The target was a LytR/AlgR family response regulator transcription factor from Fibrella, or possibly one domain of it. Its site lay mostly on strands, with hydrophobic side chains bordered by acidic ones.

Target sequence: MKRVPYKRGEQTFEPENVAYLIGESNYSHVHQVDGEVILSCRNLKWFEDQWPAFVRLHKSALINVNSIAYYATGESNRVVMTDNAELIIARRRVPEVFSLLAAKGITKKEDELAYDDSSSYM

Starting nanobody: QVQLVEYGGGSVQAGGYLRLSCVASGSTISSYPMGWYRQAPGKERELVASIFRDVLIRYADSVKGRFTISRDNAKNTVYLQMNSLKPEDTAVYYCAAKRLPRSAPDYWGQGTQVTVSS

All structures and effects described here came from computation, not experiment. Residues are numbered sequentially along each chain, not by an antibody scheme.

The starting binder laid CDR2 against target I22, L87 and I88, with CDR3 near target H29 and V37. Each trial made substitutions in the parent, the best binder up to that point.

## Trial 1: L56 and I57

Predicted affinity for the L56->T/I57->T variant fell sharply. Binder L56 had rested against target Y20, I22 and L87, while binder I57 touched target I88 and made a backbone hydrogen bond with target E86. The variant could not be placed reliably. Threonine, smaller and more polar, probably covered this hydrophobic surface poorly.

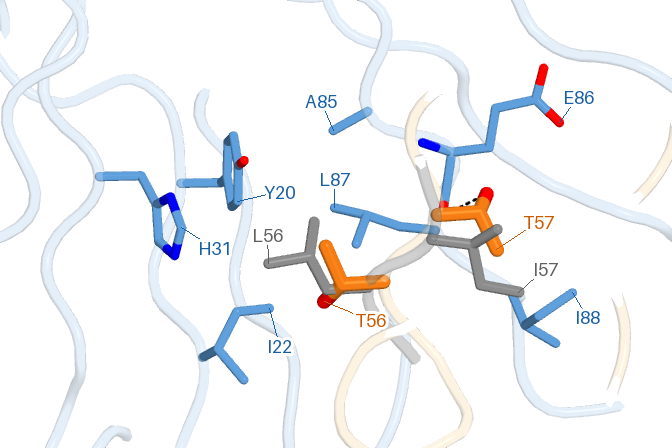
L56->T/I57->T near target Y20, I22, L87 and I88, with old side chains gray, new ones orange and target residues blue. In every panel, a dashed line is a polar contact in that particular model; some don't hold up in repeat predictions, and the text doesn't count them.

## Trial 2: R53, R58 and K98

Applied to the parent, R53->G/R58->S/K98->A strongly disfavored modelled binding. Binder R53 had hydrogen-bonded to the target G23 backbone, and binder R58 to target Y20 and D83, also forming a salt bridge with the latter. Binder K98 had no lasting partner. No dependable pose emerged, plausibly because serine could not replace the reach and charge of R58.

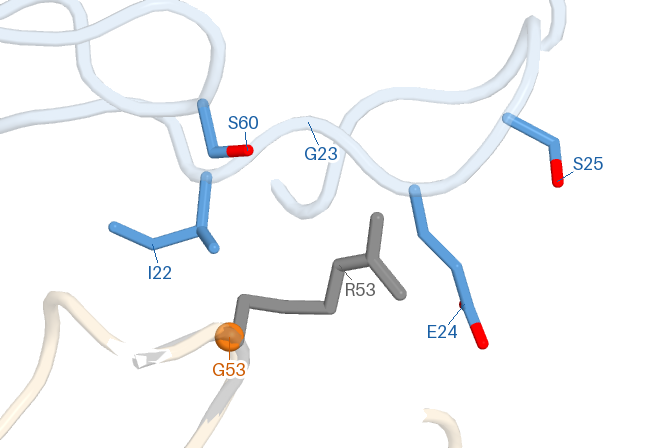
R53->G beside target I22, G23 and E24.

## Trial 3: S31, L56 and R102

In the prediction, S31->Q/L56->Y/R102->K made the binder far less sticky toward the target. Binder S31 had grazed target E24, L56 had occupied the hydrophobic patch, and R102 had reached target G35 and V37. With the new arrangement uncertain, no single substitution could be blamed.

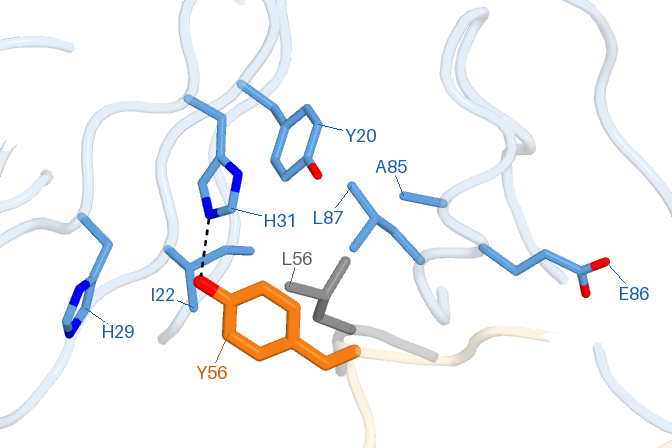
L56->Y among target Y20, I22, H31 and L87.

## Trial 4: R53 and D54

With R53->Y/D54->V in the binder, computed affinity dropped steeply. Binder R53 had lain along target I22 and E24, whereas D54 only brushed target I88. No clear docking remained. Aspartate often suits tight turns better than branched valine does, so the loop's shape may have suffered.

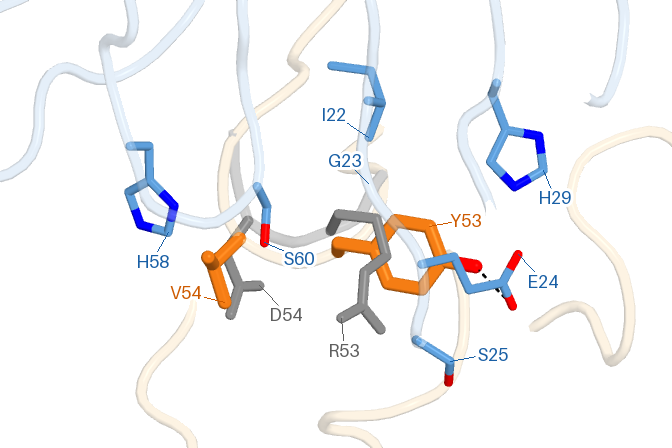
R53->Y/D54->V near target I22, E24 and H58.

## Trial 5: D54, V55 and R102

Predicted affinity for D54->F/V55->N/R102->Y was far lower. Binder V55 had nestled among target I22, H58, A61, L87 and I88, pairing backbones with the last. The variant had no trustworthy pose. Burying a polar asparagine there was probably costly, although the other substitutions may have contributed.

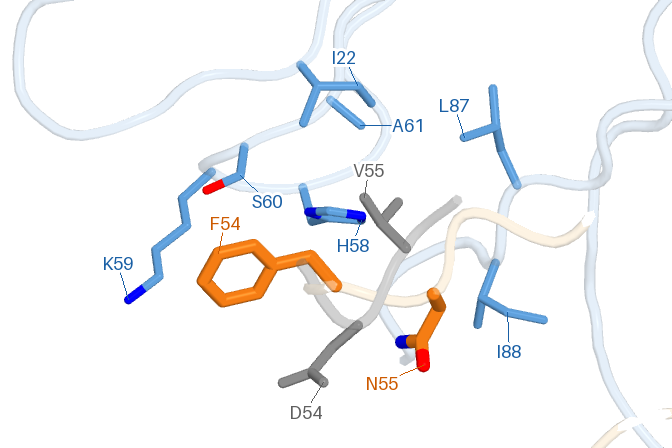
D54->F/V55->N near target I22, H58, A61 and I88.

## Trial 6: R53, L100 and A104

Applied to the parent, R53->L/L100->Y/A104->V favored predicted binding. Binder L53 still touched target E24 but gave up arginine's contacts with target I22 and G23. Neither Y100 nor V104 engaged the target steadily, while binder K64 gained a hydrogen bond to target N84. These contacts did not clearly explain the gain. All three substitutions were carried forward.

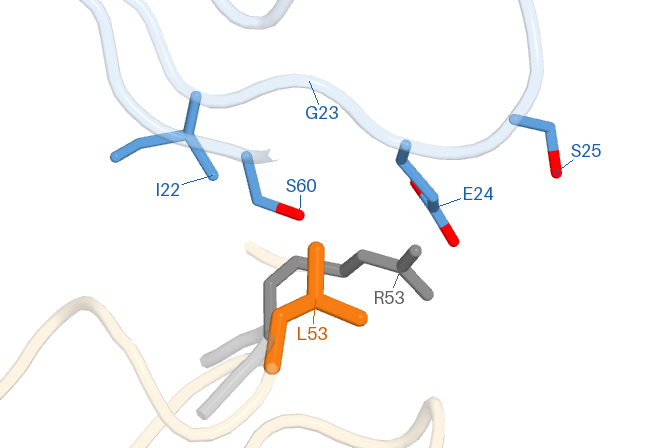
R53->L beside target I22, G23 and E24.

## Trial 7: Y59 and R102

In the model, Y59->R/R102->S made the binder stickier. Binder Y59 had merely leaned on target E86, whereas arginine formed salt bridges with target E75 and E86. That pairing probably outweighed repulsion from nearby target R78. Binder S102 lost the old arginine's hold on target V37, and binder L56 left target Y20. This variant became the parent.

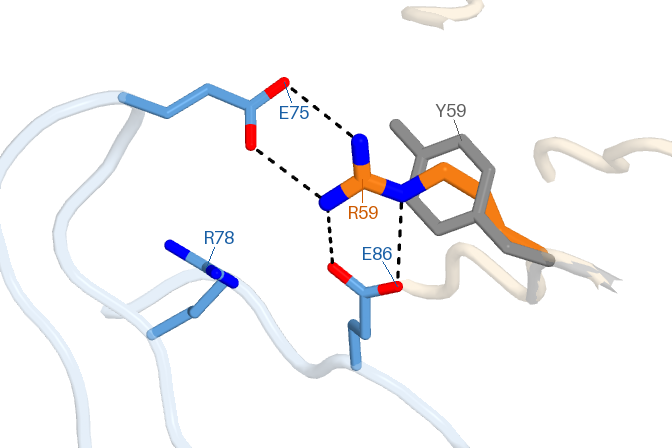
Y59->R among target E75, R78 and E86.

## Trial 8: L56 and R58

When L56->F/R58->S entered the binder, expected affinity fell heavily. Binder F56 reached target H31 and A85 but left target I22. Serine kept none of arginine's contacts with target Y20, D83 and A85. Losing that network seemed the likelier cause, though it was not tested alone.

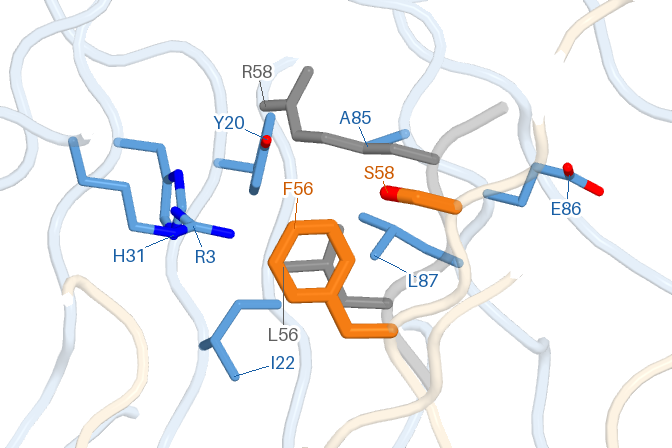
L56->F/R58->S near target Y20, I22, H31 and A85.

## Trial 9: L56 and R59

Predicted affinity for the L56->Y/R59->M variant went down. Binder Y56 spread onto target Y20, H31 and A85, but binder R58 lost its hydrogen bond to target Y20. Neutral M59 touched target E86 without either salt bridge. Broader packing apparently could not repay the lost polar interactions.

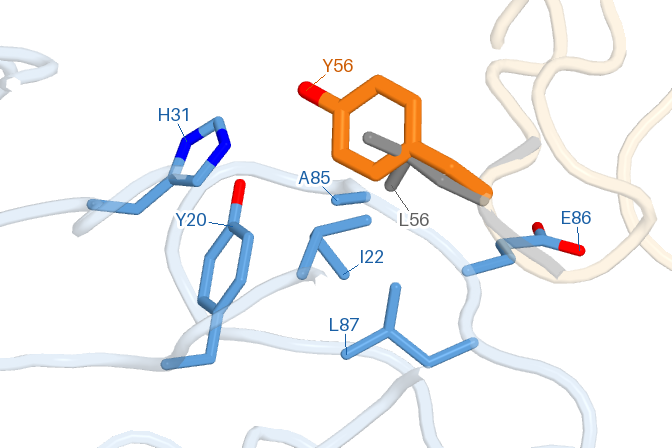
L56->Y among target Y20, I22, H31, A85 and L87.

## Trial 10: V55 and R59

Applied to the parent, V55->T/R59->S greatly disfavored computed binding. Binder T55 kept the backbone bond to target I88 but lost target I22. Binder S59 hydrogen-bonded to target E86 in place of the salt bridges. The pose shifted, and binder F52 also left target I22. Threonine resembles valine in shape, so its polarity may have compounded the loss of charge.

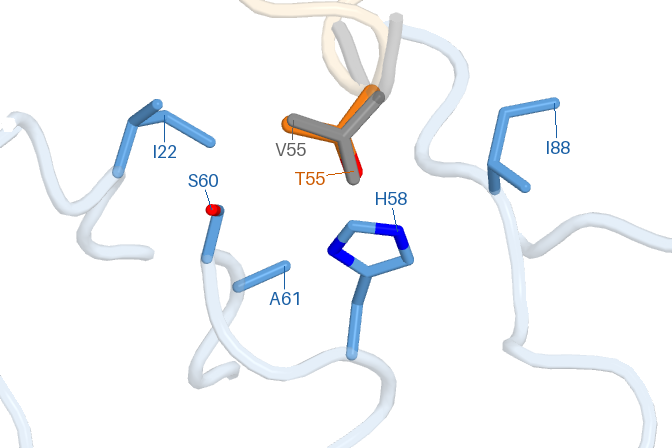
V55->T near target I22, H58 and I88.

## Trial 11: S31, R59 and K98

As modelled, S31->T/R59->Y/K98->R left the binder less sticky. Binder positions 31 and 98 stayed marginal to the interface. Restoring tyrosine removed the salt bridges to target E75 and E86, and binder T68 lost its hydrogen bond to target E75. This suggested that the acidic pair preferred a positive partner.

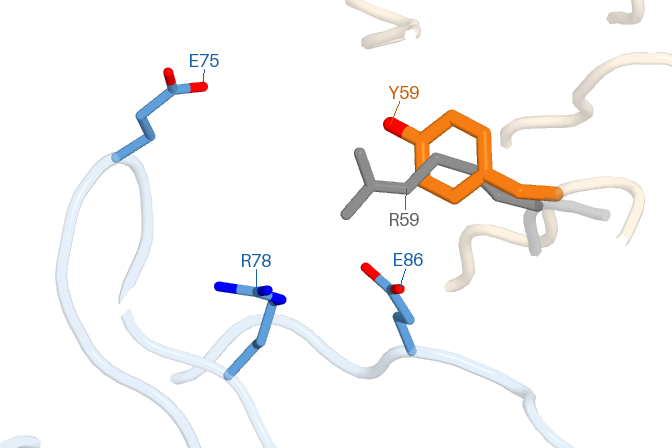
R59->Y among target E75, R78 and E86.

## Trial 12: K98 and S102

With K98->A/S102->D in the binder, predicted affinity rose. Binder D102 met target V4, where serine had found no steady partner, while A98 remained out of contact. Binder Y100 also settled against target Y6, and binder L56 against target A85. No new salt bridge appeared, so a better-seated CDR3 was a possible explanation. Both substitutions passed into the new parent.

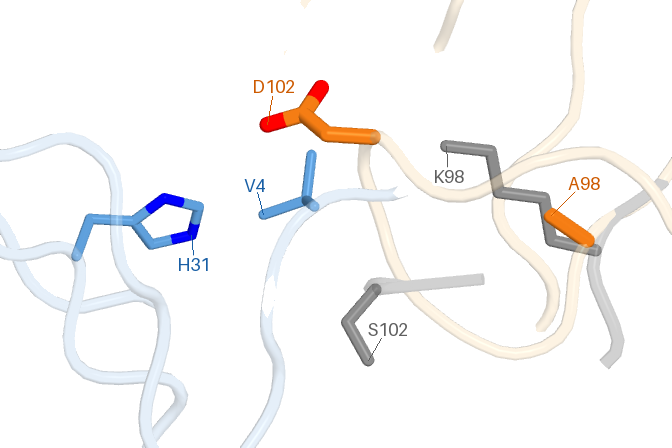
K98->A/S102->D with target V4 and H31, the old binder laid onto the new pose.

## Trial 13: S31 and I57

Computed affinity for the S31->Y/I57->N variant plunged. Binder I57 had paired backbones with target E86 and packed against target E86 and I88, while binder S31 only skimmed target E24. No reliable placement was found. Asparagine may have removed hydrophobic support for the backbone pairing, though the bulky tyrosine could also have interfered.

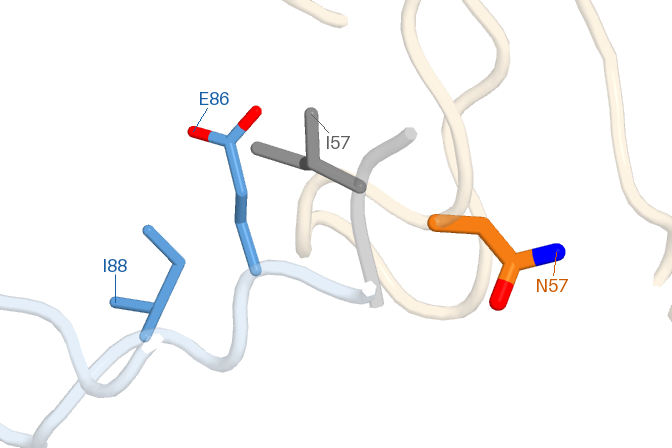
I57->N beside target E86 and I88, the variant laid onto the parent's pose.

## Trial 14: V55, R58 and R59

Applied to the parent, V55->I/R58->N/R59->Y strongly disfavored predicted binding. The binder took a different pose, in which I55 touched target I22 and H29 without the backbone bond to target I88. Neither N58 nor Y59 held a steady contact. Removing both arginines probably released CDR2 from the target's acidic residues, which left isoleucine's own effect unclear.

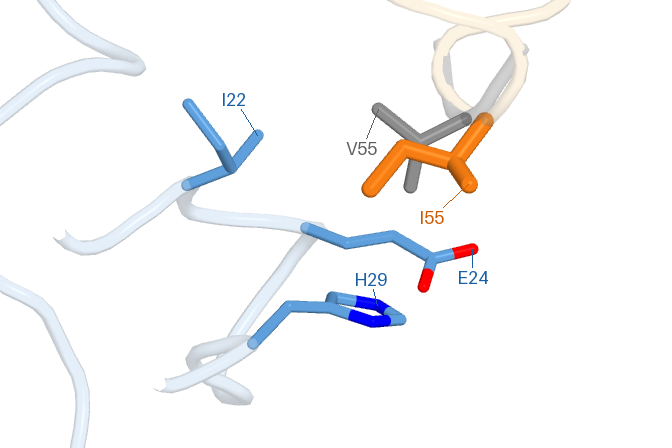
V55->I near target I22, E24 and H29, the old binder laid onto the new pose.

## Trial 15: R59 and D102

In the prediction, R59->P/D102->G made the binder much less sticky. Binder P59 touched target E86 but could form no salt bridge, and G102 lost target V4. The pose moved, and binder R58 lost its bond to the target D83 backbone. Proline's rigidity may have added to the cost of the missing charge.

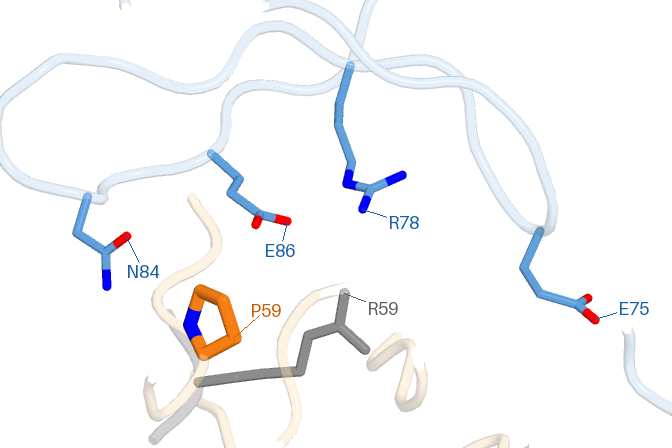
R59->P near target E75, R78, N84 and E86.

## Trial 16: R59 and P101

When R59->Y/P101->G went into the binder, expected affinity fell steeply. The salt bridges from binder position 59 vanished again, and glycine lost proline's packing against target Y6 and H29. Binder Y100 also left target Y6. The fall exceeded that of trial 11, which shared R59->Y, suggesting that P101 helped hold CDR3 in place, although the parents differed.

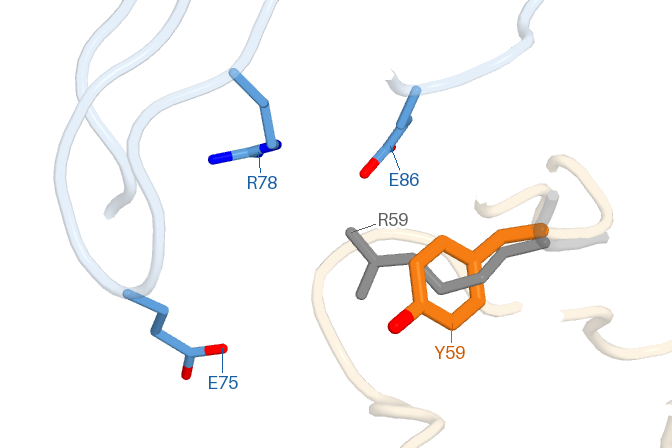
R59->Y beside target E75, R78 and E86.

## The resulting design

The best design came from trial 12 and carried R53->L/Y59->R/K98->A/L100->Y/R102->D/A104->V relative to the start. It was predicted to bind far better, with a confidently modelled interface.

Final sequence: QVQLVEYGGGSVQAGGYLRLSCVASGSTISSYPMGWYRQAPGKERELVASIFLDVLIRRADSVKGRFTISRDNAKNTVYLQMNSLKPEDTAVYYCAAARYPDSVPDYWGQGTQVTVSS

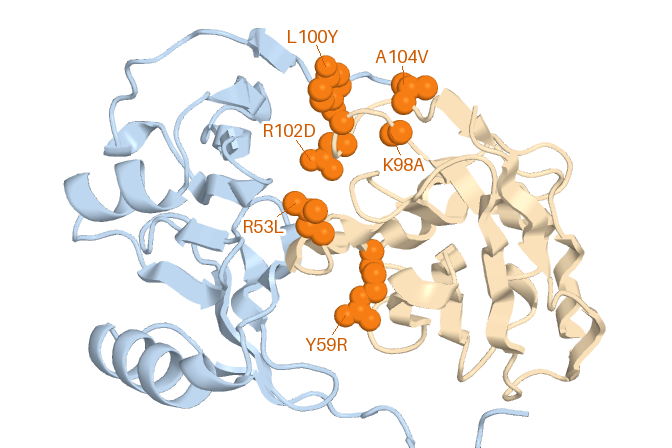
The final complex, with the target pale blue, the binder pale orange and the substituted side chains as orange spheres.

The predictions favored a binder whose CDR2 paired backbones with target E86 and I88 and set aliphatic V55, L56 and I57 against target I22, L87 and I88, with aromatic F52 alongside. They also favored two long, positive side chains: binder R58 for target Y20 and D83, and binder R59 for target E75 and E86. At the edges, binder L53 met target E24, while binder Y100, P101, D102 and V104 covered the target's N-terminal segment.

Because substitutions always came in groups, these preferences remained inferences. The predictions argued against polar replacements at binder positions 55 to 57, aromatic rings at 56, glycine at 101, and giving up the arginine at either 58 or 59.